Antibody Fv variants against a PqqD family protein from Eubacteriales

Target sequence: MHMPNCFYIDGVKSLIFRQEENCYITFDPINLEFIRLNYIGAEILYCISLNMSYDKMVDYFIEKYCIESDIVKKDIIQFLDGYSCNVLIQEKLSELNFNTILGINI

Starting Fv, with each chain numbered sequentially: VH: QVQLVQSGAEVKKPGASVKVSCKASGYTFAFFFIHWVRQAPGQRLEWMGDIFPAVGLTGYNQKFKGRVTITRDTSASTAYMELSSLRSEDTAVYYCARDDEVEFDSWGQGTLVTVSS VL: DIVMTQSPLSLPVTPGEPASISCRSRQSDDDDNLDQYLAWYLQKPGQSPQLLIYKGSNRFSGVPDRFSGSGSGTDFTLKISRVEAEDVGVYYCFQPFEIPYTFGGGTKLEIK

Here is the predicted structure of the unmutated complex.
């Protein structure tokens, strides 16, 4: 799956992701600043924008990158726990079955 | 109501520069991309670049990167496109358009730039 | 760059009859998800462009349901089920997926 130059997450106003060289920049509408995301972090958020569930996202990354399931799961959780705008997408994450995973790790 | 009002028509000589303004109203200017698109007579629409006004982030069509500069004045809710080293091929109508996080939902009225010797 | 090719270049239609406009994408390397990005614009005579279809098949607010967008892979279609006089103008497909964003060459719809 190729990444677009720009994407957003439906239902989250002004949460925009724009490609810059080999990374993505997201706009933080609370602090009015851009935050850099590495390509994999941006890809996780793009999967969320496509309404991909946690389990489907894990399968997608295993297949694409040929990585062990437990490593993929750890990387997804670690990214989302550290993503400064995760509070803006909590409802979306709940709908996609991420809740039980994020609540445990924070 | 979202509205984009552009500056008036310009007549320029080859080698000169032109700066077109796009004043936005009816929404929070800082939080939406403004794109610049031109159309030469009888030709297709051509994307030139964009800007995200809150932080001044720009993107350019490589075709124009050496000659186009997109800027903004957030306090005036106005975006600008400046095209330098004008040629007769740059004769076109220049549009600004707002990206509503879906597509270009609102367009300015267009600014005719005529480059003639 | 993604090249967008439209056909036909000119489309004369009798009012009340259907119209179909084709758009084909061509890339230098990989398959893309243009299915969920392709847009269609209408430029009426003497006017700025206006959005008709976004994300492949979604009608923009206020666009009549006689307009529909479809397609996948590299082949996309805009259909008008019953052409009305107000539909005259030039139709452009557009890809906002990869910089530079590109428009098709346009299809001029005319009333016979």
């Amino acid at each position: 799956m190729h990444m677009p130059n720009c994407f957003y997450i439906d239902g989250v106003k002004s949460l925009i992701f724009r490609q810059e060289e080999n990374c993505y920049i997201t706009f933080d509408p609370i602090n009015l600043e851009f935050i850099r995301l590495n390509y994999i972090g941006a890809e996780i958020l793009y999967c969320i924008s496509l309404n991909m569930s946690y389990d489907k996202m894990v399968d997608y990354f295993i297949e694409k990158y040929c990585i062990e399931s437990d490593i993929v799961k750890k990387d997804i959780i670690q990214f989302l726990d550290g993503y400064s705008c995760n509070v803006l997408i909590q409802e979306k994450l709940s709908e996609l079955n991420f809740n039980t995973i994020l609540g445990i790790n924070i | 109501q979202v509205q984009l009002v552009q500056s008036g028509a310009e007549v320029k000589k080859p080698g000169a520069s032109v700066k077109v303004s796009c004043k936005a109203s009816g929404y929070t200017f800082a939080f939406f991309f403004i794109h610049w698109v031109r159309q030469a007579p009888g030709q297709r629409l051509e994307w030139m670049g964009d800007i995200f006004p809150a932080v001044g982030l720009t993107g350019y069509n490589q075709k124009f990167k050496g000659r186009v500069t997109i800027t903004r004045d957030t306090s005036a809710s106005t975006a600008y496109m400046e095209l330098s080293s004008l040629r007769s091929e740059d004769t076109a109508v220049y549009y600004c358009a707002r990206d509503d996080e879906v597509e270009f939902d609102s367009w300015g009225q267009g600014t005719l730039v005529t480059v003639s010797s | 760059d993604i090249v967008m090719t439209q056909s036909p270049l000119s489309l004369p239609v009798t009012p009340g009859e259907p119209a179909s406009i084709s758009c084909r994408s061509r890339q230098s390397d990989d398959d893309d998800n243009l299915d969920q990005y392709l847009a269609w614009y209408l430029q009426k005579p003497g006017q700025s462009p206006q959005l008709l279809i976004y994300k492949g098949s979604n009608r923009f607010s206020g666009v009549p349901d006689r307009f529909s967008g479809s397609g996948s892979g590299t082949d996309f279609t805009l259909k008008i089920s019953r052409v009305e006089a107000e539909d005259v103008g030039v139709y452009y497909c557009f890809q906002p997926f990869e910089i530079p964003y590109t428009f098709g060459g346009g299809t001029k719809l005319e009333i016979k």

All structures and binding effects described here are computed, not measured.

1. Glutamine in place of VH Phe31, arginine in place of VL Tyr37 and phenylalanine in place of VL Tyr101 weaken the modelled interaction. Packing on target Phe27 and Leu32 is lost at VH 31. The VL replacements reach target Tyr8 and Cys6, but this apparently cannot offset losing the tyrosines' hydrogen bonds to target Tyr46 and Asn5. The starting design remains the template.

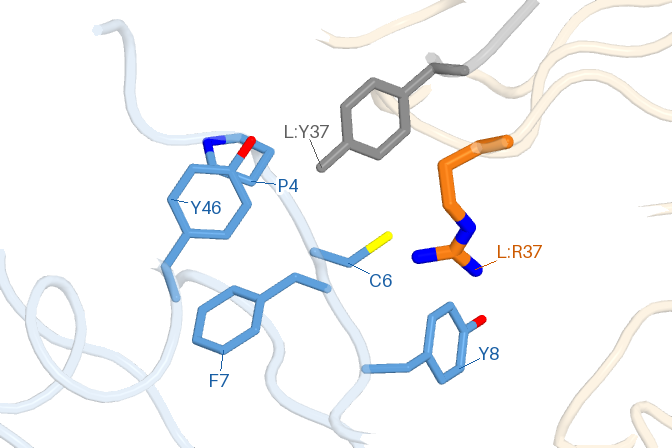
Arginine in place of VL Tyr37 near target Pro4, Tyr8 and Tyr46, with old side chains gray, new ones orange and target residues blue. Throughout, dashed lines are the polar contacts of just the one model drawn; the text follows the consensus of the predictions, so the two can differ.

2. With histidine in place of VH Phe31 and glycine in place of both VH Phe33 and Ala54, the mutant ranks far worse. It cannot be placed reliably. The original residues cover target Ile16, Arg18, Phe27 and Leu32, so the swaps probably remove too much nonpolar surface.

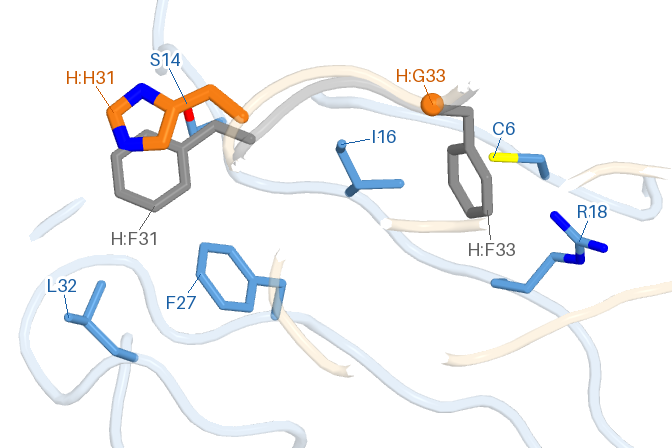
VH His31 and Gly33, overlaid on the earlier pose, near target Ile16, Arg18, Phe27 and Leu32.

3. Lysine in place of VH Phe32, tyrosine in place of VH Asp50 and serine in place of VL Asp31 are strongly disfavored by the calculation. The binding mode becomes uncertain. Of the original residues, only Asp50 makes a substantial contact, a salt bridge to target Arg18 that neutral tyrosine cannot form.

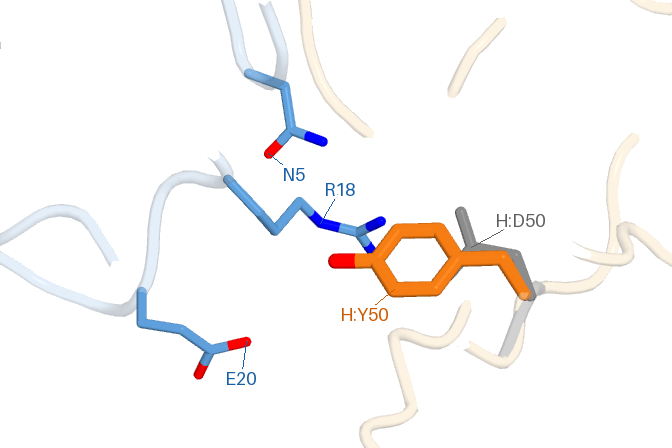
VH Tyr50, overlaid on the earlier pose, near target Asn5, Arg18 and Glu20.

4. Tryptophan in place of VH Phe33, with valine in place of VL Gln36, is predicted to be very damaging. No dependable pose emerges. Gln36 only grazes the target, whereas Phe33 lies against target Ile16 and Arg18, where a larger ring may not fit.

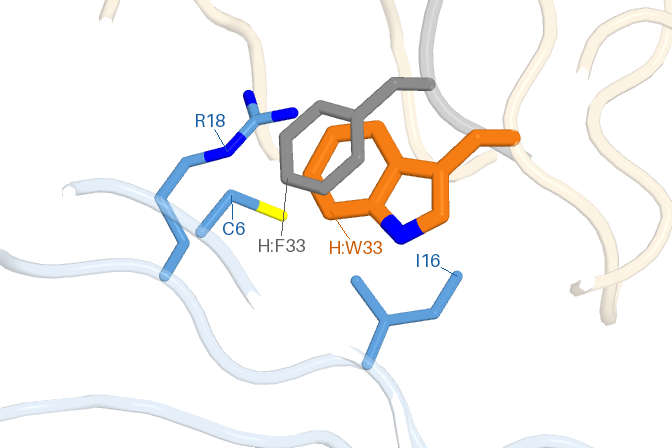
Tryptophan in place of VH Phe33 near target Cys6, Ile16 and Arg18.

5. Arginine in place of VH Glu101, serine in place of VH Glu103 and glutamine in place of VL Glu98 strengthen the modelled interaction. Arg101 retains packing on target Tyr8 and adds a hydrogen bond to target Ser14. Gln98 bonds to the backbone of target Met3, while Ser103 makes no lasting contact. The new bonds and reduced negative charge may both help. This mutant becomes the template.

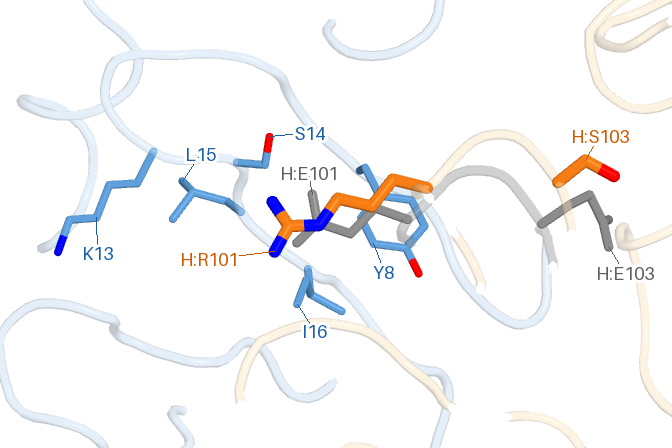
VH Arg101 and Ser103 in place of glutamates, near target Tyr8 and Ser14.

6. A mutant with asparagine in place of VH Phe33, leucine in place of VH Asp99 and tyrosine in place of VL Asp32 is predicted to bind far worse. Its position on the target is unresolved. Plausible costs are losing the ring against target Arg18 and the hydrogen bonds from Asp32 to target His2.

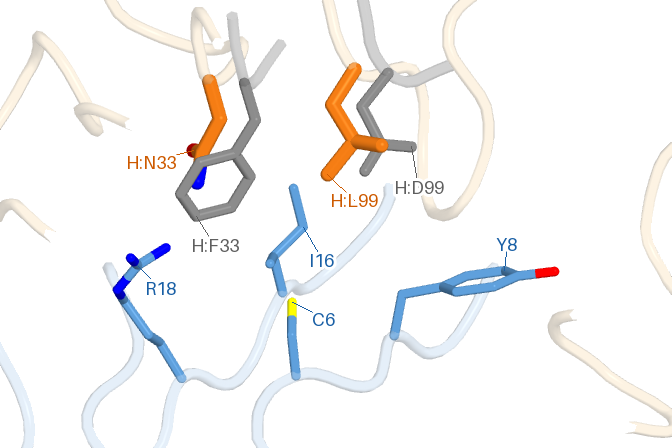
VH Asn33 and Leu99 near target Tyr8, Ile16 and Arg18.

7. Aspartate in place of VH Phe31, methionine in place of VH Leu57 and tyrosine in place of VL Asp31 are together predicted to be advantageous. Tyr31 adds ring packing on target His2, and neighboring VL Asn33 gains a hydrogen bond to that histidine's backbone. Met57 keeps target Arg18 and Phe34 but leaves Ile25. VH Asp31 gives up target Phe27, suggesting that this contact is dispensable. All three swaps enter the template.

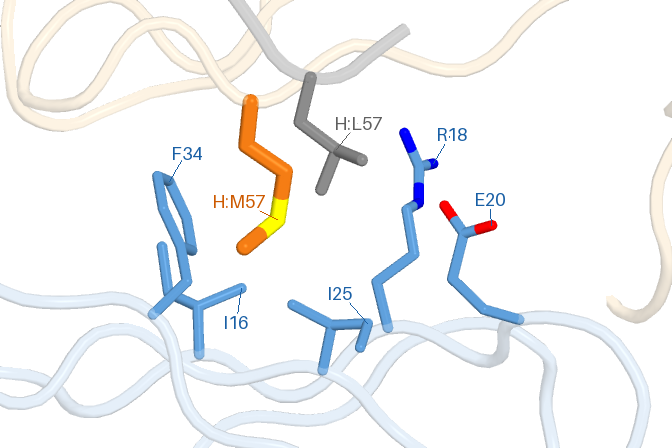
Methionine in place of VH Leu57 near target Arg18, Ile25 and Phe34.

8. Proline in place of VH Arg101, leucine in place of VH Val102 and aspartate in place of VL Tyr31 rank far worse. Both VH replacements rest on target Tyr8, but proline cannot keep the arginine's bond to target Ser14 or the salt bridge it makes to target Asp10 in this template. Packing by VL 31 on target His2 also fades. A new bridge from VL Lys55 to Asp10 seems insufficient compensation.

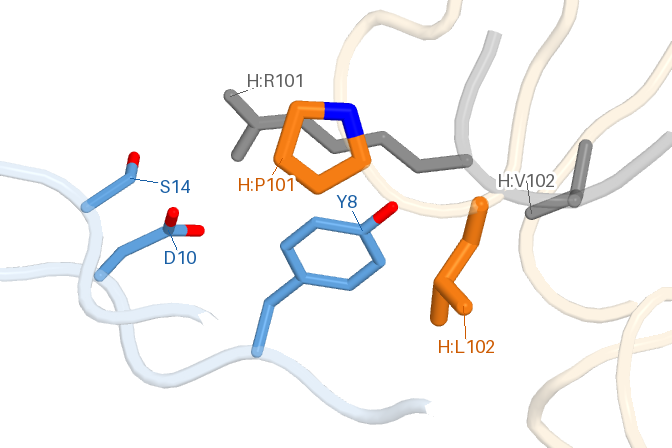
VH Pro101 and Leu102 near target Tyr8, Asp10 and Ser14.

9. The calculation for threonine in place of VL Tyr31 and tyrosine in place of VL Phe97 disfavors the pair. Threonine scarcely reaches target His2. Tyr97 retains target Pro4 and a backbone bond to Asn5, but loses His2 and Met3, and VL Tyr37 lets go of target Pro4 and Tyr46. A looser hold on the N terminus is the likely cost.

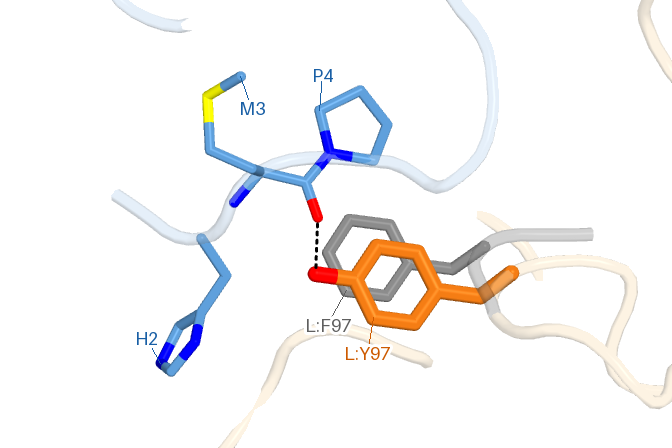
Tyrosine in place of VL Phe97 near target His2, Met3 and Pro4.

10. With isoleucine in place of both VH Val55 and Thr58, the mutant is predicted to bind better. Ile55 meets the same target rings, Phe27 and Phe34, and its extra carbon may fill the space more fully. Ile58, like the threonine, only brushes target Arg18, while VH Met57 shifts from target Phe34 to Ile16. Both swaps join the template.

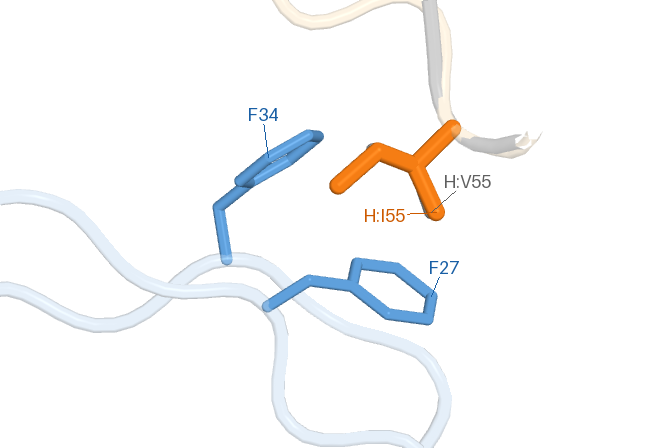
Isoleucine in place of VH Val55 near target Phe27 and Phe34.

11. Tyrosine in place of both VH Asp50 and Ile58 makes the modelled interaction much weaker. No reliable arrangement is found. Target Arg18 again loses its acidic partner, and two bulky rings may crowd it.

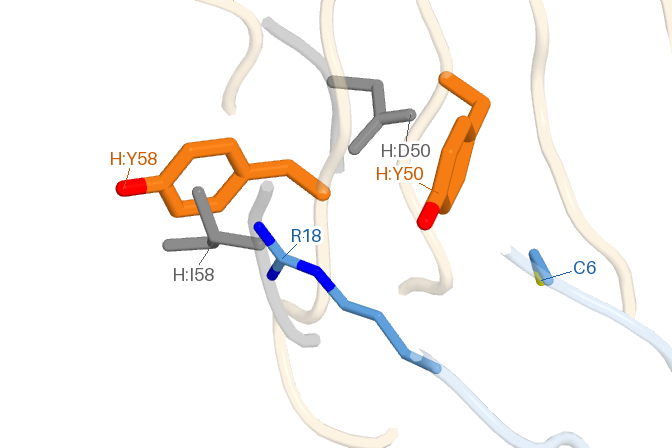
VH Tyr50 and Tyr58 near target Cys6 and Arg18.

12. Glutamate in place of VL Asp32 and glycine in place of VL Ile99 are predicted to be tolerated, with essentially no change in rank. Hydrogen bonds from position 32 to target Met1 and His2 disappear, and glycine hardly contacts target Asn5. VL Tyr101 now packs on Asn5 and VH Met57 regains target Phe34, perhaps compensating. The template is unchanged.

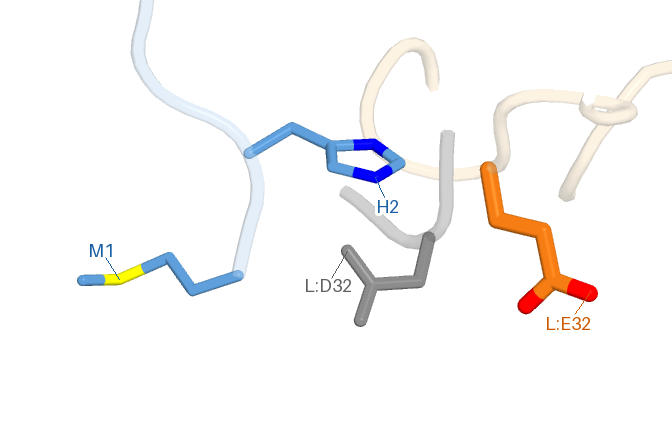
Glutamate in place of VL Asp32 near target Met1 and His2.

13. Threonine in place of VH Asp50, isoleucine in place of VL Tyr37 and threonine in place of VL Tyr101 are predicted to be severely damaging. The pose is uncertain. The swaps remove the charge facing target Arg18 and the long side chains that hydrogen-bond to target Tyr46, Asn5 and Arg18, so the cost cannot be assigned to one.

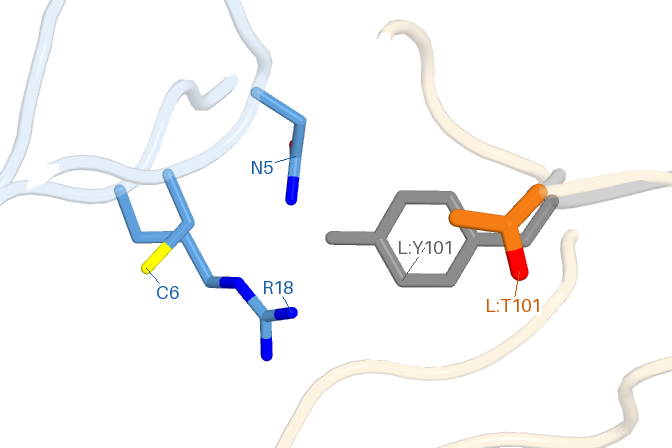
VL Thr101, overlaid on the earlier pose, near target Asn5, Cys6 and Arg18.

14. The mutant with leucine in place of VH Arg101 and glutamate in place of VL Asp30 ranks worse. Leucine preserves packing on target Tyr8 but cannot pair with target Asp10. That loss seems to outweigh a new backbone hydrogen bond from Glu30 to target His2.

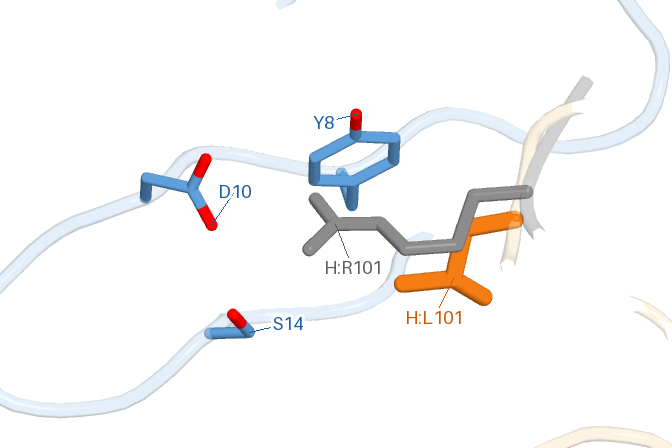
Leucine in place of VH Arg101 near target Tyr8, Asp10 and Ser14.

15. Given isoleucine in place of VH Phe52 and threonine in place of VL Ile99, the modelled interaction gets weaker. Both positions keep their target partners, Ile16 and Asn5 respectively, so direct contacts explain little. Nearby, VH Ile55 cedes target Phe34 to VH Met57, and VL Tyr101 loses its bond to target Arg18.

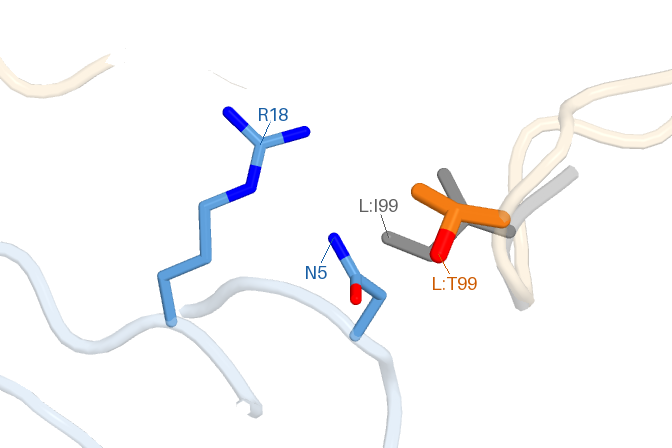
Threonine in place of VL Ile99 near target Asn5 and Arg18.

16. Glycine in place of VH Asp50, asparagine in place of VH Gly59 and alanine in place of VL Asp32 yield a mutant predicted to bind far worse. Target Arg18 gains contacts with Asn59 and the VH Ile58 backbone, but loses its salt bridge and the VH Phe33 ring. VL residues 31 to 33 also release target His2. Since Asp32's bonds are expendable in mutant 12, the missing salt bridge is the likelier cause.

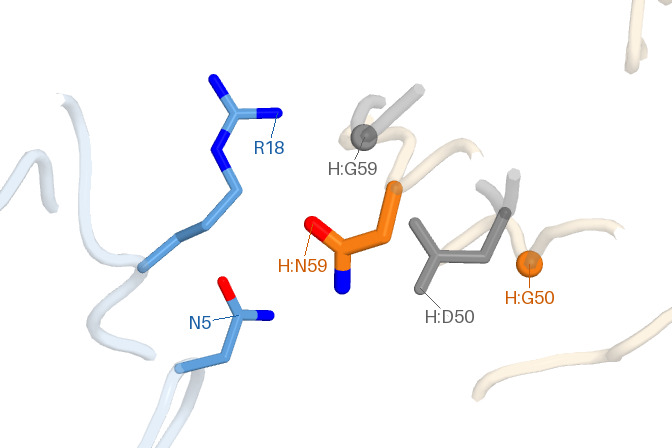
VH Gly50 and Asn59 near target Asn5 and Arg18.

Mutant 10 is the best overall and ranks far better than the start. It carries VH Asp31, Ile55, Met57, Ile58, Arg101 and Ser103, with VL Tyr31 and Gln98.

Final sequence: VH: QVQLVQSGAEVKKPGASVKVSCKASGYTFADFFIHWVRQAPGQRLEWMGDIFPAIGMIGYNQKFKGRVTITRDTSASTAYMELSSLRSEDTAVYYCARDDRVSFDSWGQGTLVTVSS VL: DIVMTQSPLSLPVTPGEPASISCRSRQSDDYDNLDQYLAWYLQKPGQSPQLLIYKGSNRFSGVPDRFSGSGSGTDFTLKISRVEAEDVGVYYCFQPFQIPYTFGGGTKLEIK

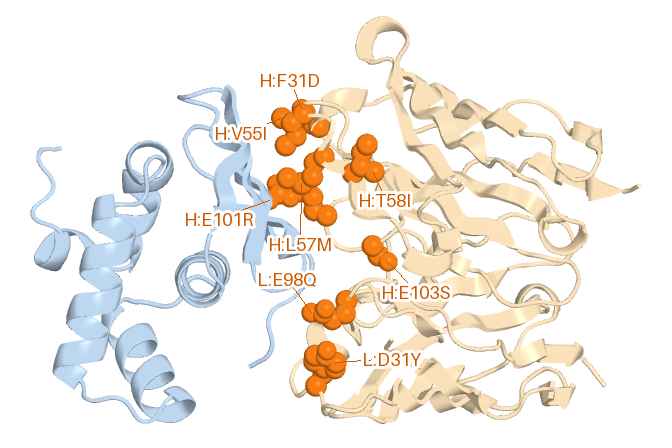
The final complex, with the target pale blue, the binder pale orange and side chains that differ from the start as orange spheres.

Every mutant combines swaps, so preferences at single positions are inferred. On the target's strands, the predictions favor aspartate at VH 50 opposite Arg18, and arginine at VH 101 to lie on Tyr8 and pair with Asp10. They also favor nonpolar cover from VH Phe33, Phe52, Ile55 and Met57 over target Ile16, Arg18, Phe27 and Phe34.

Along the target's N-terminal loop, they favor the rings of VL Tyr31 and Phe97 against residues 2 to 4, with hydrogen bonds from VL Gln98 to the Met3 backbone, VL Tyr101 to Asn5 and VL Tyr37 to the helical Tyr46. VH 31 and VL 32 and 99 appear more forgiving. The changes most consistently disfavored are removing the charge at VH 50 and shrinking or enlarging VH Phe33, followed by nonpolar replacements for VH Arg101 and loss of the contacting VL tyrosines.